User: What surface does this minibinder cover on its target, a LysR family transcriptional regulator from Lactobacillaceae?

Target: MIDTYLWQELVVFAKTGTLAKTAETLHITQPSVTRGLQKLEETLGVSLFDHQPNKLTLTTIGELAVQEGEQILQRQQLAIKKIRNFADQEDVIKIASTAPGPLLLLNRLSVAQLNTTQNLLDTDNVIKSLLNNRFTGIISNQEIQNKDIESVYLGRAFYN

Starting binder: MSKGDKILKNKPKMYLILKDRKQKRLIRIAKILTDISNLEPVNKKLYEEKLNEFKEVIESGDEEKLNKFSEKMFKLYKSFGFSDISEEEYFSD

Predicted structure:
Amino acid sequence: MIDTYLWQELVVFAKTGTLAKTAETLHITQPSVTRGLQKLEETLGVSLFDHQPNKLTLTTIGELAVQEGEQILQRQQLAIKKIRNFADQEDVIKIASTAPGPLLLLNRLSVAQLNTTQNLLDTDNVIKSLLNNRFTGIISNQEIQNKDIESVYLGRAFYN
Amino acid sequence: MSKGDKILKNKPKMYLILKDRKQKRLIRIAKILTDISNLEPVNKKLYEEKLNEFKEVIESGDEEKLNKFSEKMFKLYKSFGFSDISEEEYFSD
Repeated sequence: MIDTYLWQELVVFAKTGTLAKTAETLHITQPSVTRGLQKLEETLGVSLFDHQPNKLTLTTIGELAVQEGEQILQRQQLAIKKIRNFADQEDVIKIASTAPGPLLLLNRLSVAQLNTTQNLLDTDNVIKSLLNNRFTGIISNQEIQNKDIESVYLGRAFYN
Repeated sequence: MSKGDKILKNKPKMYLILKDRKQKRLIRIAKILTDISNLEPVNKKLYEEKLNEFKEVIESGDEEKLNKFSEKMFKLYKSFGFSDISEEEYFSD
């Protein structure tokens, strides 16, 4: 198991070029960066760096490790974004309407959890849009009923 | 005729079409708020107070608070003379 911060140290070193700048960027000590990169080499069982006079540089294996580290860090951020977006979708009630009036009224309430933006819908798309989870609910002047959906009386509309 | 019923007279019937009843309570409360906001004279202070309370209840994610607020809002709705939706229909699952 390789801790994510070790991949981060390697990737930042590849960008900054020095242990000192890596340490500064990550707000840790230079000895901590050195130990982290050594731990990464030890765990992978390979040499990631060439020693040159006055400079530490990546080997060809080190460059591959940087590429893999970048993808691991990106994949972690993508997973976090997907989880948060999924949670936001479940927390947000997407309401469409076959007429503009109900959308205008609901929008005036300014309730962030009620998404009514640009959700005007043709009558022919009501059932499909519910079954594919495009919308949580649809306001209509017509009842629609089948085995998977139902109509609930909401009340008489009031237009501005 | 009551003030509530007067503003809804001759307006089209609207239905909420849904696959999952989980969210219908929120939309019913939102409908009550829009109807109250259209009363003449409107009690703007009461409306804004209840709207803010609604937003707090939603943000809390607490189902029991939502149910209690829904009951409070139906009583308020009836107090303005709205008869458009029955108690049985409003609280049906």

Reply: It covers exposed strand edges, adjoining loops and a leucine-rich helical patch. The binder's strand pairs with the target's strands, while its second and third helices lie alongside. All structures here are computed, and every verdict on binding comes from a prediction about the interface, not a measurement. Each round is compared with the reference, the best design so far.

User: What does I58V do in the binder's third helix?

Reply: Predicted affinity stays about the same, so the reference stands. Valine is one carbon smaller than isoleucine but still reaches target Gln113.

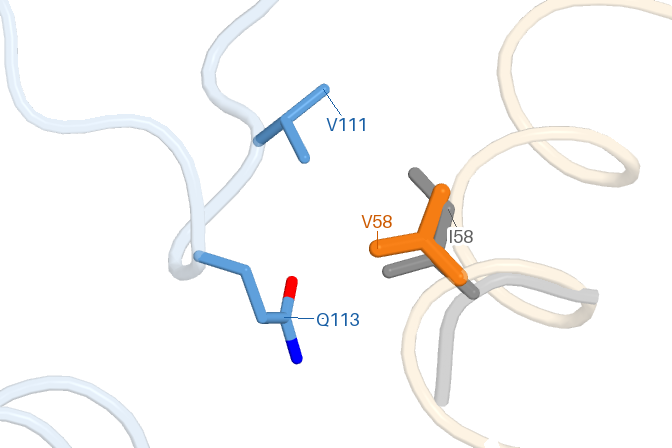
I58V near target Val111 and Gln113, with the old side chain gray, the new one orange and target residues blue. The close-ups each come from a single predicted structure, whose polar contacts are dashed; only those that persist from model to model count as bonds in the text.

User: What about I7K in the first helix with L18M in the strand?

Reply: There is little change in predicted affinity, and neither is kept. Lysine gives up isoleucine's contact with target Phe158. Methionine preserves the backbone hydrogen bond to target Glu150, while its packing moves from there to Val152.

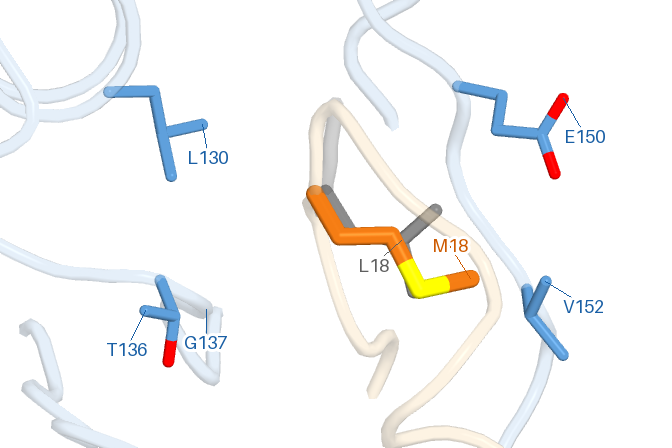
L18M beside target Glu150 and Val152.

User: And Q23H, in the loop after the strand?

Reply: Predicted affinity increases, and this becomes the reference. Glutamine touches target Ile93 and Thr136, histidine only Thr136, which hardly explains the gain. Shifts elsewhere may contribute, including binder Leu16 meeting target Leu154.

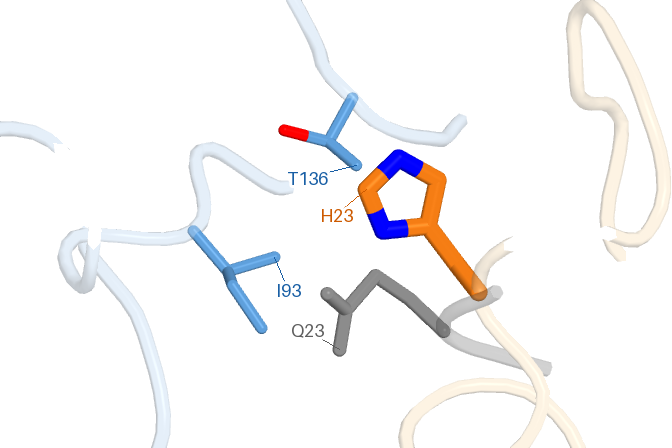
Q23H with target Ile93 and Thr136.

User: How does D84N fare, in a loop near the binder's C-terminus?

Reply: It decreases predicted affinity sharply and is dropped. Aspartate hydrogen-bonds with target Tyr153 and Arg156, whereas asparagine bonds to the Leu154 backbone. The negative charge may help hold this loop beside the positive arginine.

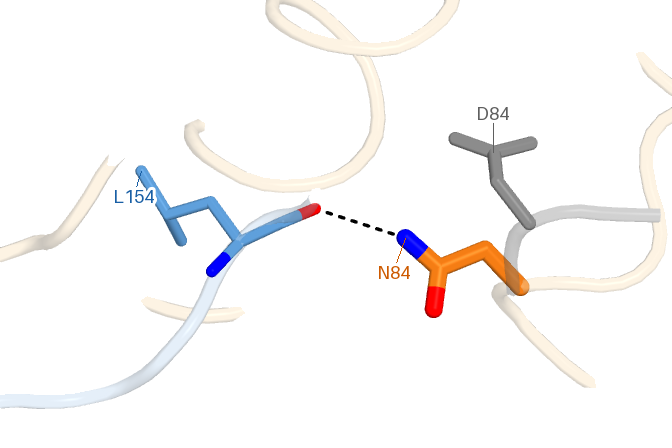
D84N near target Leu154, with the old binder overlaid on the new pose.

User: What follows from L33A in the second helix with the loop substitution I85M?

Reply: Predicted affinity is essentially unchanged, so both are left behind. Alanine only grazes target Leu105 and Leu106, against which leucine rests. Methionine retains target Tyr153 and Leu154 but loses Gly155. New contacts elsewhere might compensate.

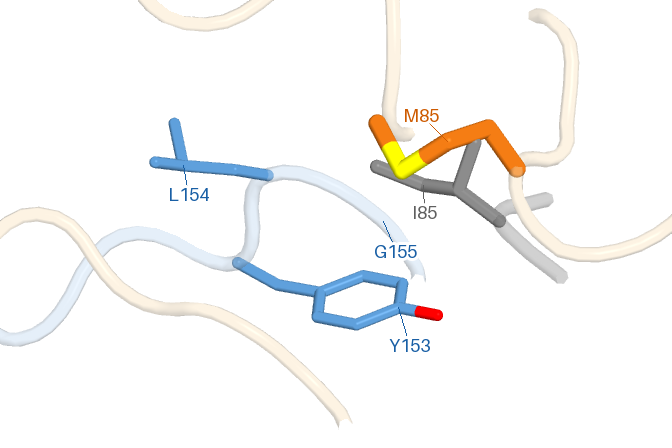
I85M alongside target Tyr153, Leu154 and Gly155.

User: Suppose the strand takes Y15F and I17F?

Reply: Predicted affinity decreases, and the reference stays. Backbone pairing survives, but binder position 15 loses target Gln142, Glu143 and Val152, while position 17 trades packing against target Leu130 and Ile138 for Ser140. Either the missing hydroxyl or the added bulk could be responsible.

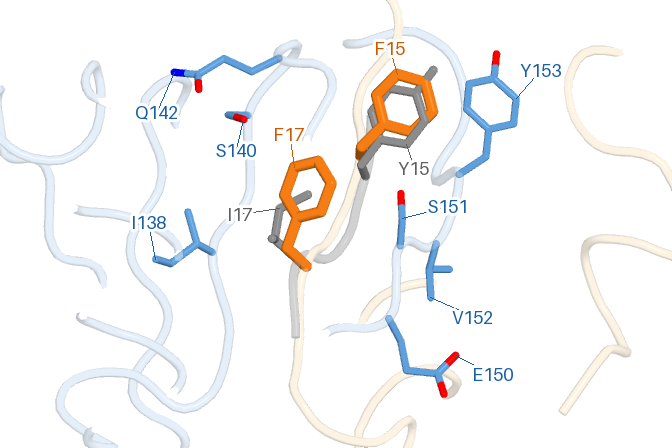
Y15F and I17F among target Ile138, Ser140, Gln142 and Tyr153.

User: What happens with T34V in the second helix?

Reply: This round increases predicted affinity, and T34V joins Q23H in the reference. Both side chains touch target Leu154. Valine replaces threonine's hydroxyl with a methyl, probably a better match for that nonpolar neighbor.

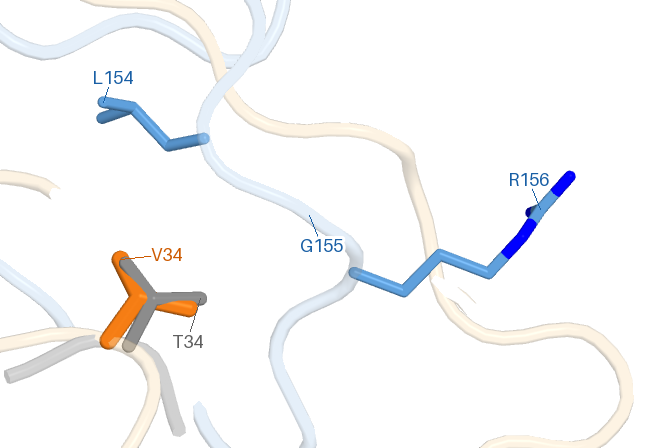
T34V beside target Leu154, Gly155 and Arg156.

User: And M14F in the strand?

Reply: A large decrease in predicted affinity rules it out. The backbone bonds to target Leu154 and Gly155 persist, but phenylalanine leaves target Pro102 and meets Ala99 and Tyr159. Its large ring may fit less comfortably than flexible methionine.

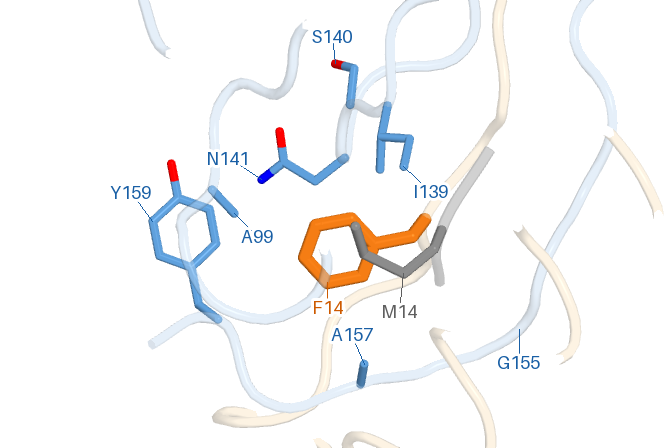
M14F among target Ala99, Asn141, Ala157 and Tyr159.

User: What does I58V do on the current reference?

Reply: Here predicted affinity decreases steeply, so isoleucine stays. It now contacts target Leu109, Val111 and Gln113, while valine merely brushes target Leu78. The contrast with the earlier round suggests that a substitution's cost depends on the surrounding sequence and pose.

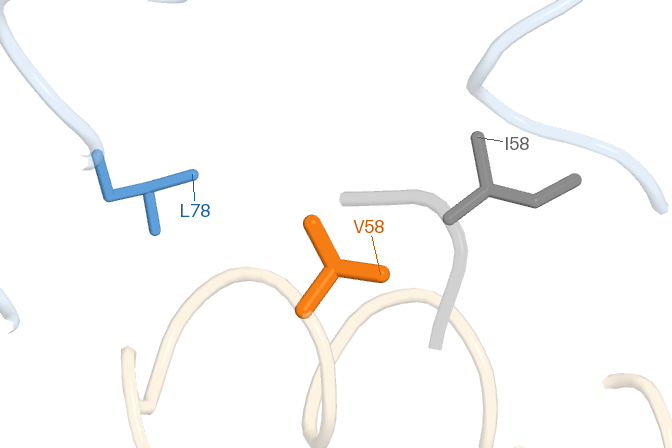
I58V near target Leu78, with the old binder superimposed on the new pose.

User: How about A30K and L33R in the second helix?

Reply: Predicted affinity decreases greatly, and the pair is discarded. Binder Ala30 normally rests on target Leu154, and binder Leu33 on target Leu105 and Leu106. The variant cannot be placed reliably, so its contacts are unknown, though long, charged side chains plausibly suit these leucines poorly.

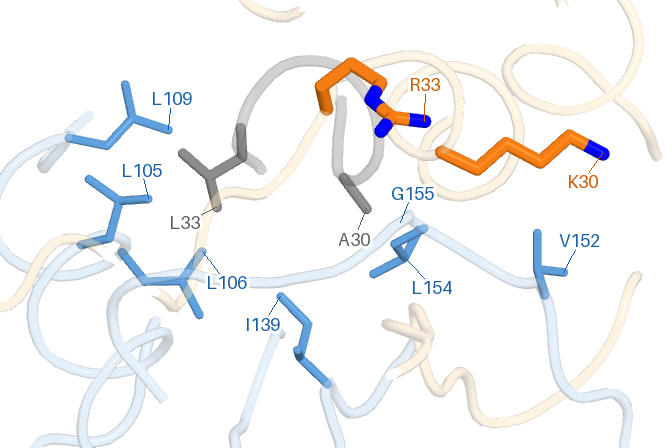
A30K and L33R laid onto the earlier pose, near target Leu105, Leu106 and Leu154.

User: What if M14L is paired with F54H in the third helix?

Reply: Together they decrease predicted affinity substantially, and neither is retained. Leucine loses target Pro102 and Ser140 while picking up Leu154 and Tyr159. Histidine fails to maintain phenylalanine's nonpolar contact with target Leu109. Their effects cannot be separated.

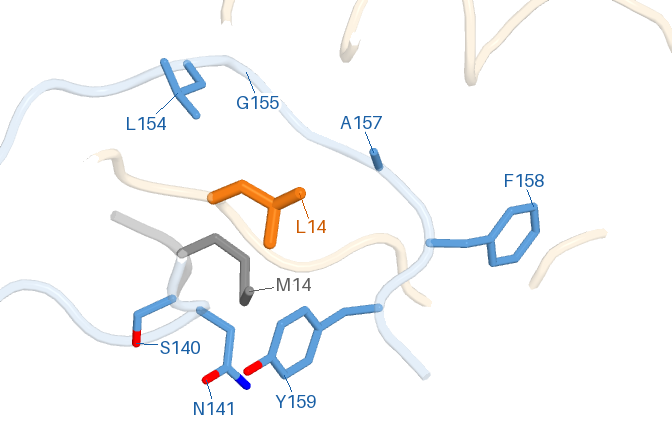
M14L with target Asn141, Leu154, Ala157 and Tyr159.

User: And P41E in the second helix?

Reply: Predicted affinity decreases, so proline remains. It lies against target Phe158, whereas glutamate finds no lasting partner. A carboxylate is probably a poorer companion for that aromatic ring.

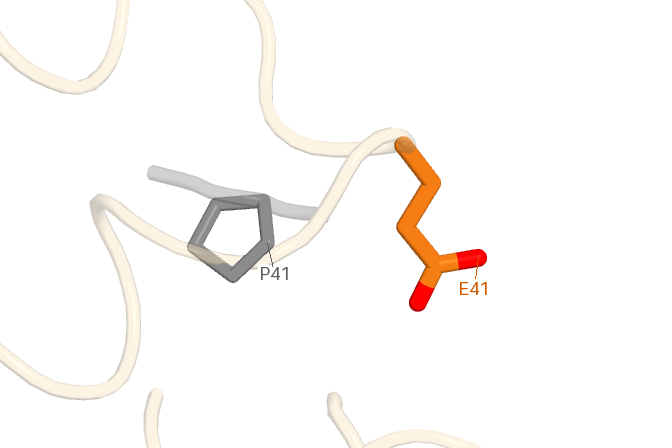
P41E, with the old binder overlaid on the new pose.

User: What does K55L do in the third helix?

Reply: It decreases predicted affinity and is set aside. Packing moves from target Val111 to Leu109, which binder Ile58 stops touching. The added leucine may simply displace an existing contact.

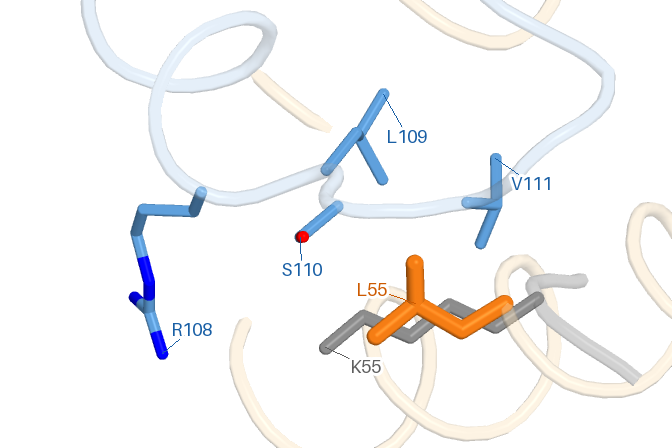
K55L beside target Leu109 and Val111.

User: How does K31Y fare in the second helix?

Reply: The result is a decrease in predicted affinity, leaving the reference intact. Lysine only skims target Val152 through Leu154, while tyrosine sits against Ile139 and Leu154. However, binder Glu40 and Pro41 lose target Tyr159 and Phe158, which may outweigh that local gain.

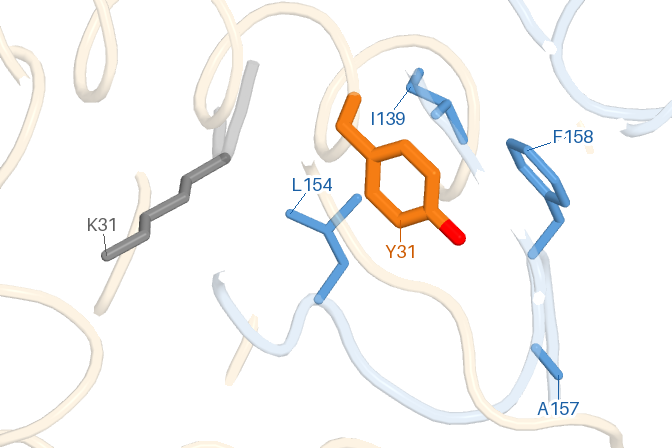
K31Y near target Ile139 and Leu154, with the old binder laid onto the new pose.

User: What about E40D in the same helix?

Reply: Predicted affinity decreases sharply, so glutamate is kept. It reaches target Tyr159, but aspartate holds no stable contact. With charge conserved, the shorter reach is the likely cause.

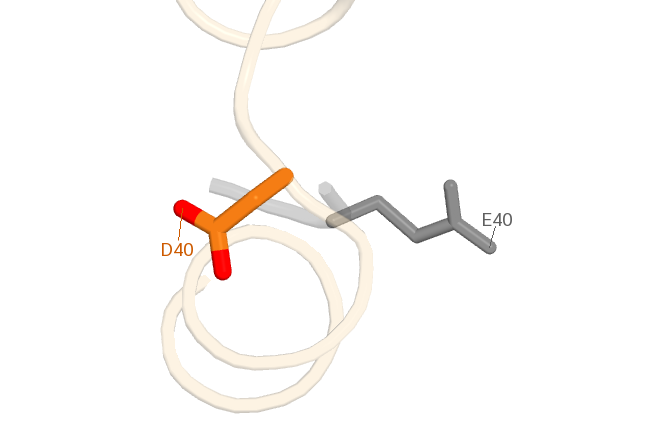
E40D, with the old binder superimposed on the new pose.

User: And S37Y, a helical turn away?

Reply: Tyrosine decreases predicted affinity and is not adopted. Serine lightly touches target Leu105 and Tyr159, while the ring meets Arg108. Accommodating it may disturb the binder's strand, which loses some packing against target Val152 and Leu154.

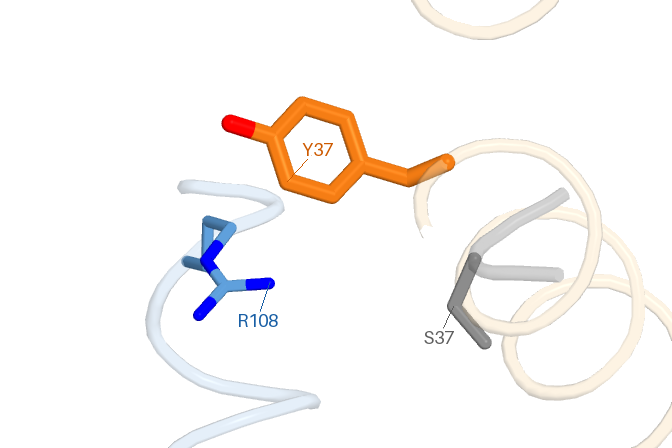
S37Y near target Arg108, with the old binder overlaid on the new pose.

User: What comes of M14H with K31R?

Reply: Predicted affinity increases, and both enter the reference. Histidine keeps target Pro102, Ala157 and the backbone pairing, exchanging Ser140 and Asn141 for Asn160. Arginine replaces lysine's glancing contact with a hydrogen bond to the target's Tyr153 backbone and packing against Leu154. Either or both could supply the gain.

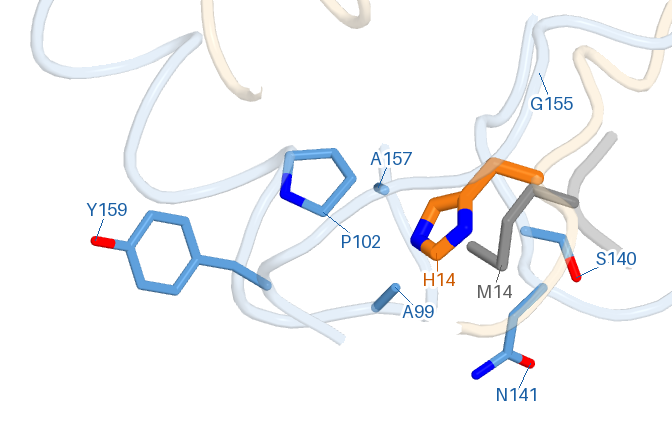
M14H among target Pro102, Asn141 and Ala157.

User: And E40Y with K55N?

Reply: This pair decreases predicted affinity and is not carried forward. Tyrosine loses glutamate's contact with target Tyr159. Asparagine leaves target Val111 for Leu109 and hydrogen-bonds to Ser110. The new bonds apparently fail to offset the losses, though neither substitution is tested alone.

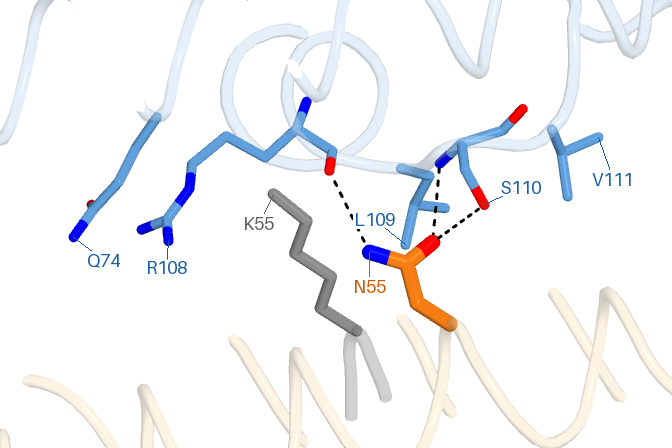
K55N beside target Leu109, Ser110 and Val111.

User: Which design is best overall?

Reply: The one carrying Q23H, T34V, M14H and K31R. Its predicted affinity is far above the starting design's, and its interface is modelled with confidence.

Final binder: MSKGDKILKNKPKHYLILKDRKHKRLIRIARILVDISNLEPVNKKLYEEKLNEFKEVIESGDEEKLNKFSEKMFKLYKSFGFSDISEEEYFSD

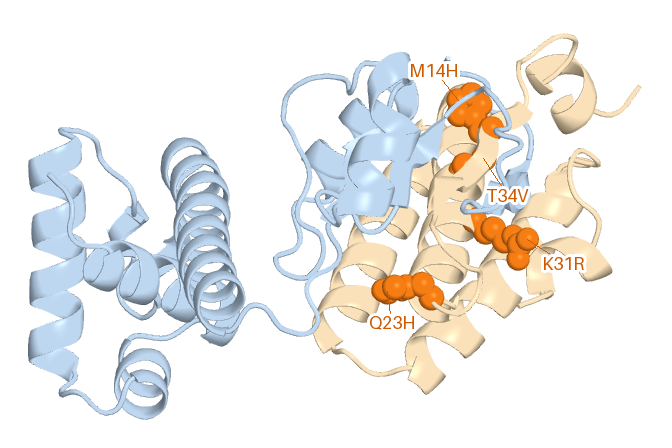
The final complex, with the target pale blue, the binder pale orange and side chains that differ from the start as orange spheres.

User: What does this target want from a binder?

Reply: The predictions favor a binder strand, positions 14 to 18, whose backbone pairs with target Ile138 and Ser140 on one side and the Glu150 to Gly155 stretch on the other. Binder Tyr15 and Ile17 are preferred over two phenylalanines. At position 14, the favored designs have methionine or histidine reaching target Pro102.

In the second helix, they favor compact, nonpolar Ala30 and Val34 against target Leu154, with Arg31, tested only alongside His14, donating a hydrogen bond to the target backbone. Binder Glu40 and Pro41 cover target Tyr159 and Phe158. From the third helix, hydrophobic Phe54 and Ile58 and the long Lys55 side chain cover target Leu109 and Val111. The binder's loops do best with His23 and negatively charged Asp84.

The predictions argue against charging binder positions 30 and 33 together, placing phenylalanine at 14 or tyrosine at 31 or 37, putting glutamate at 41, and neutralizing Asp84. Even removing one carbon from Glu40, or in some contexts Ile58, can greatly decrease predicted affinity.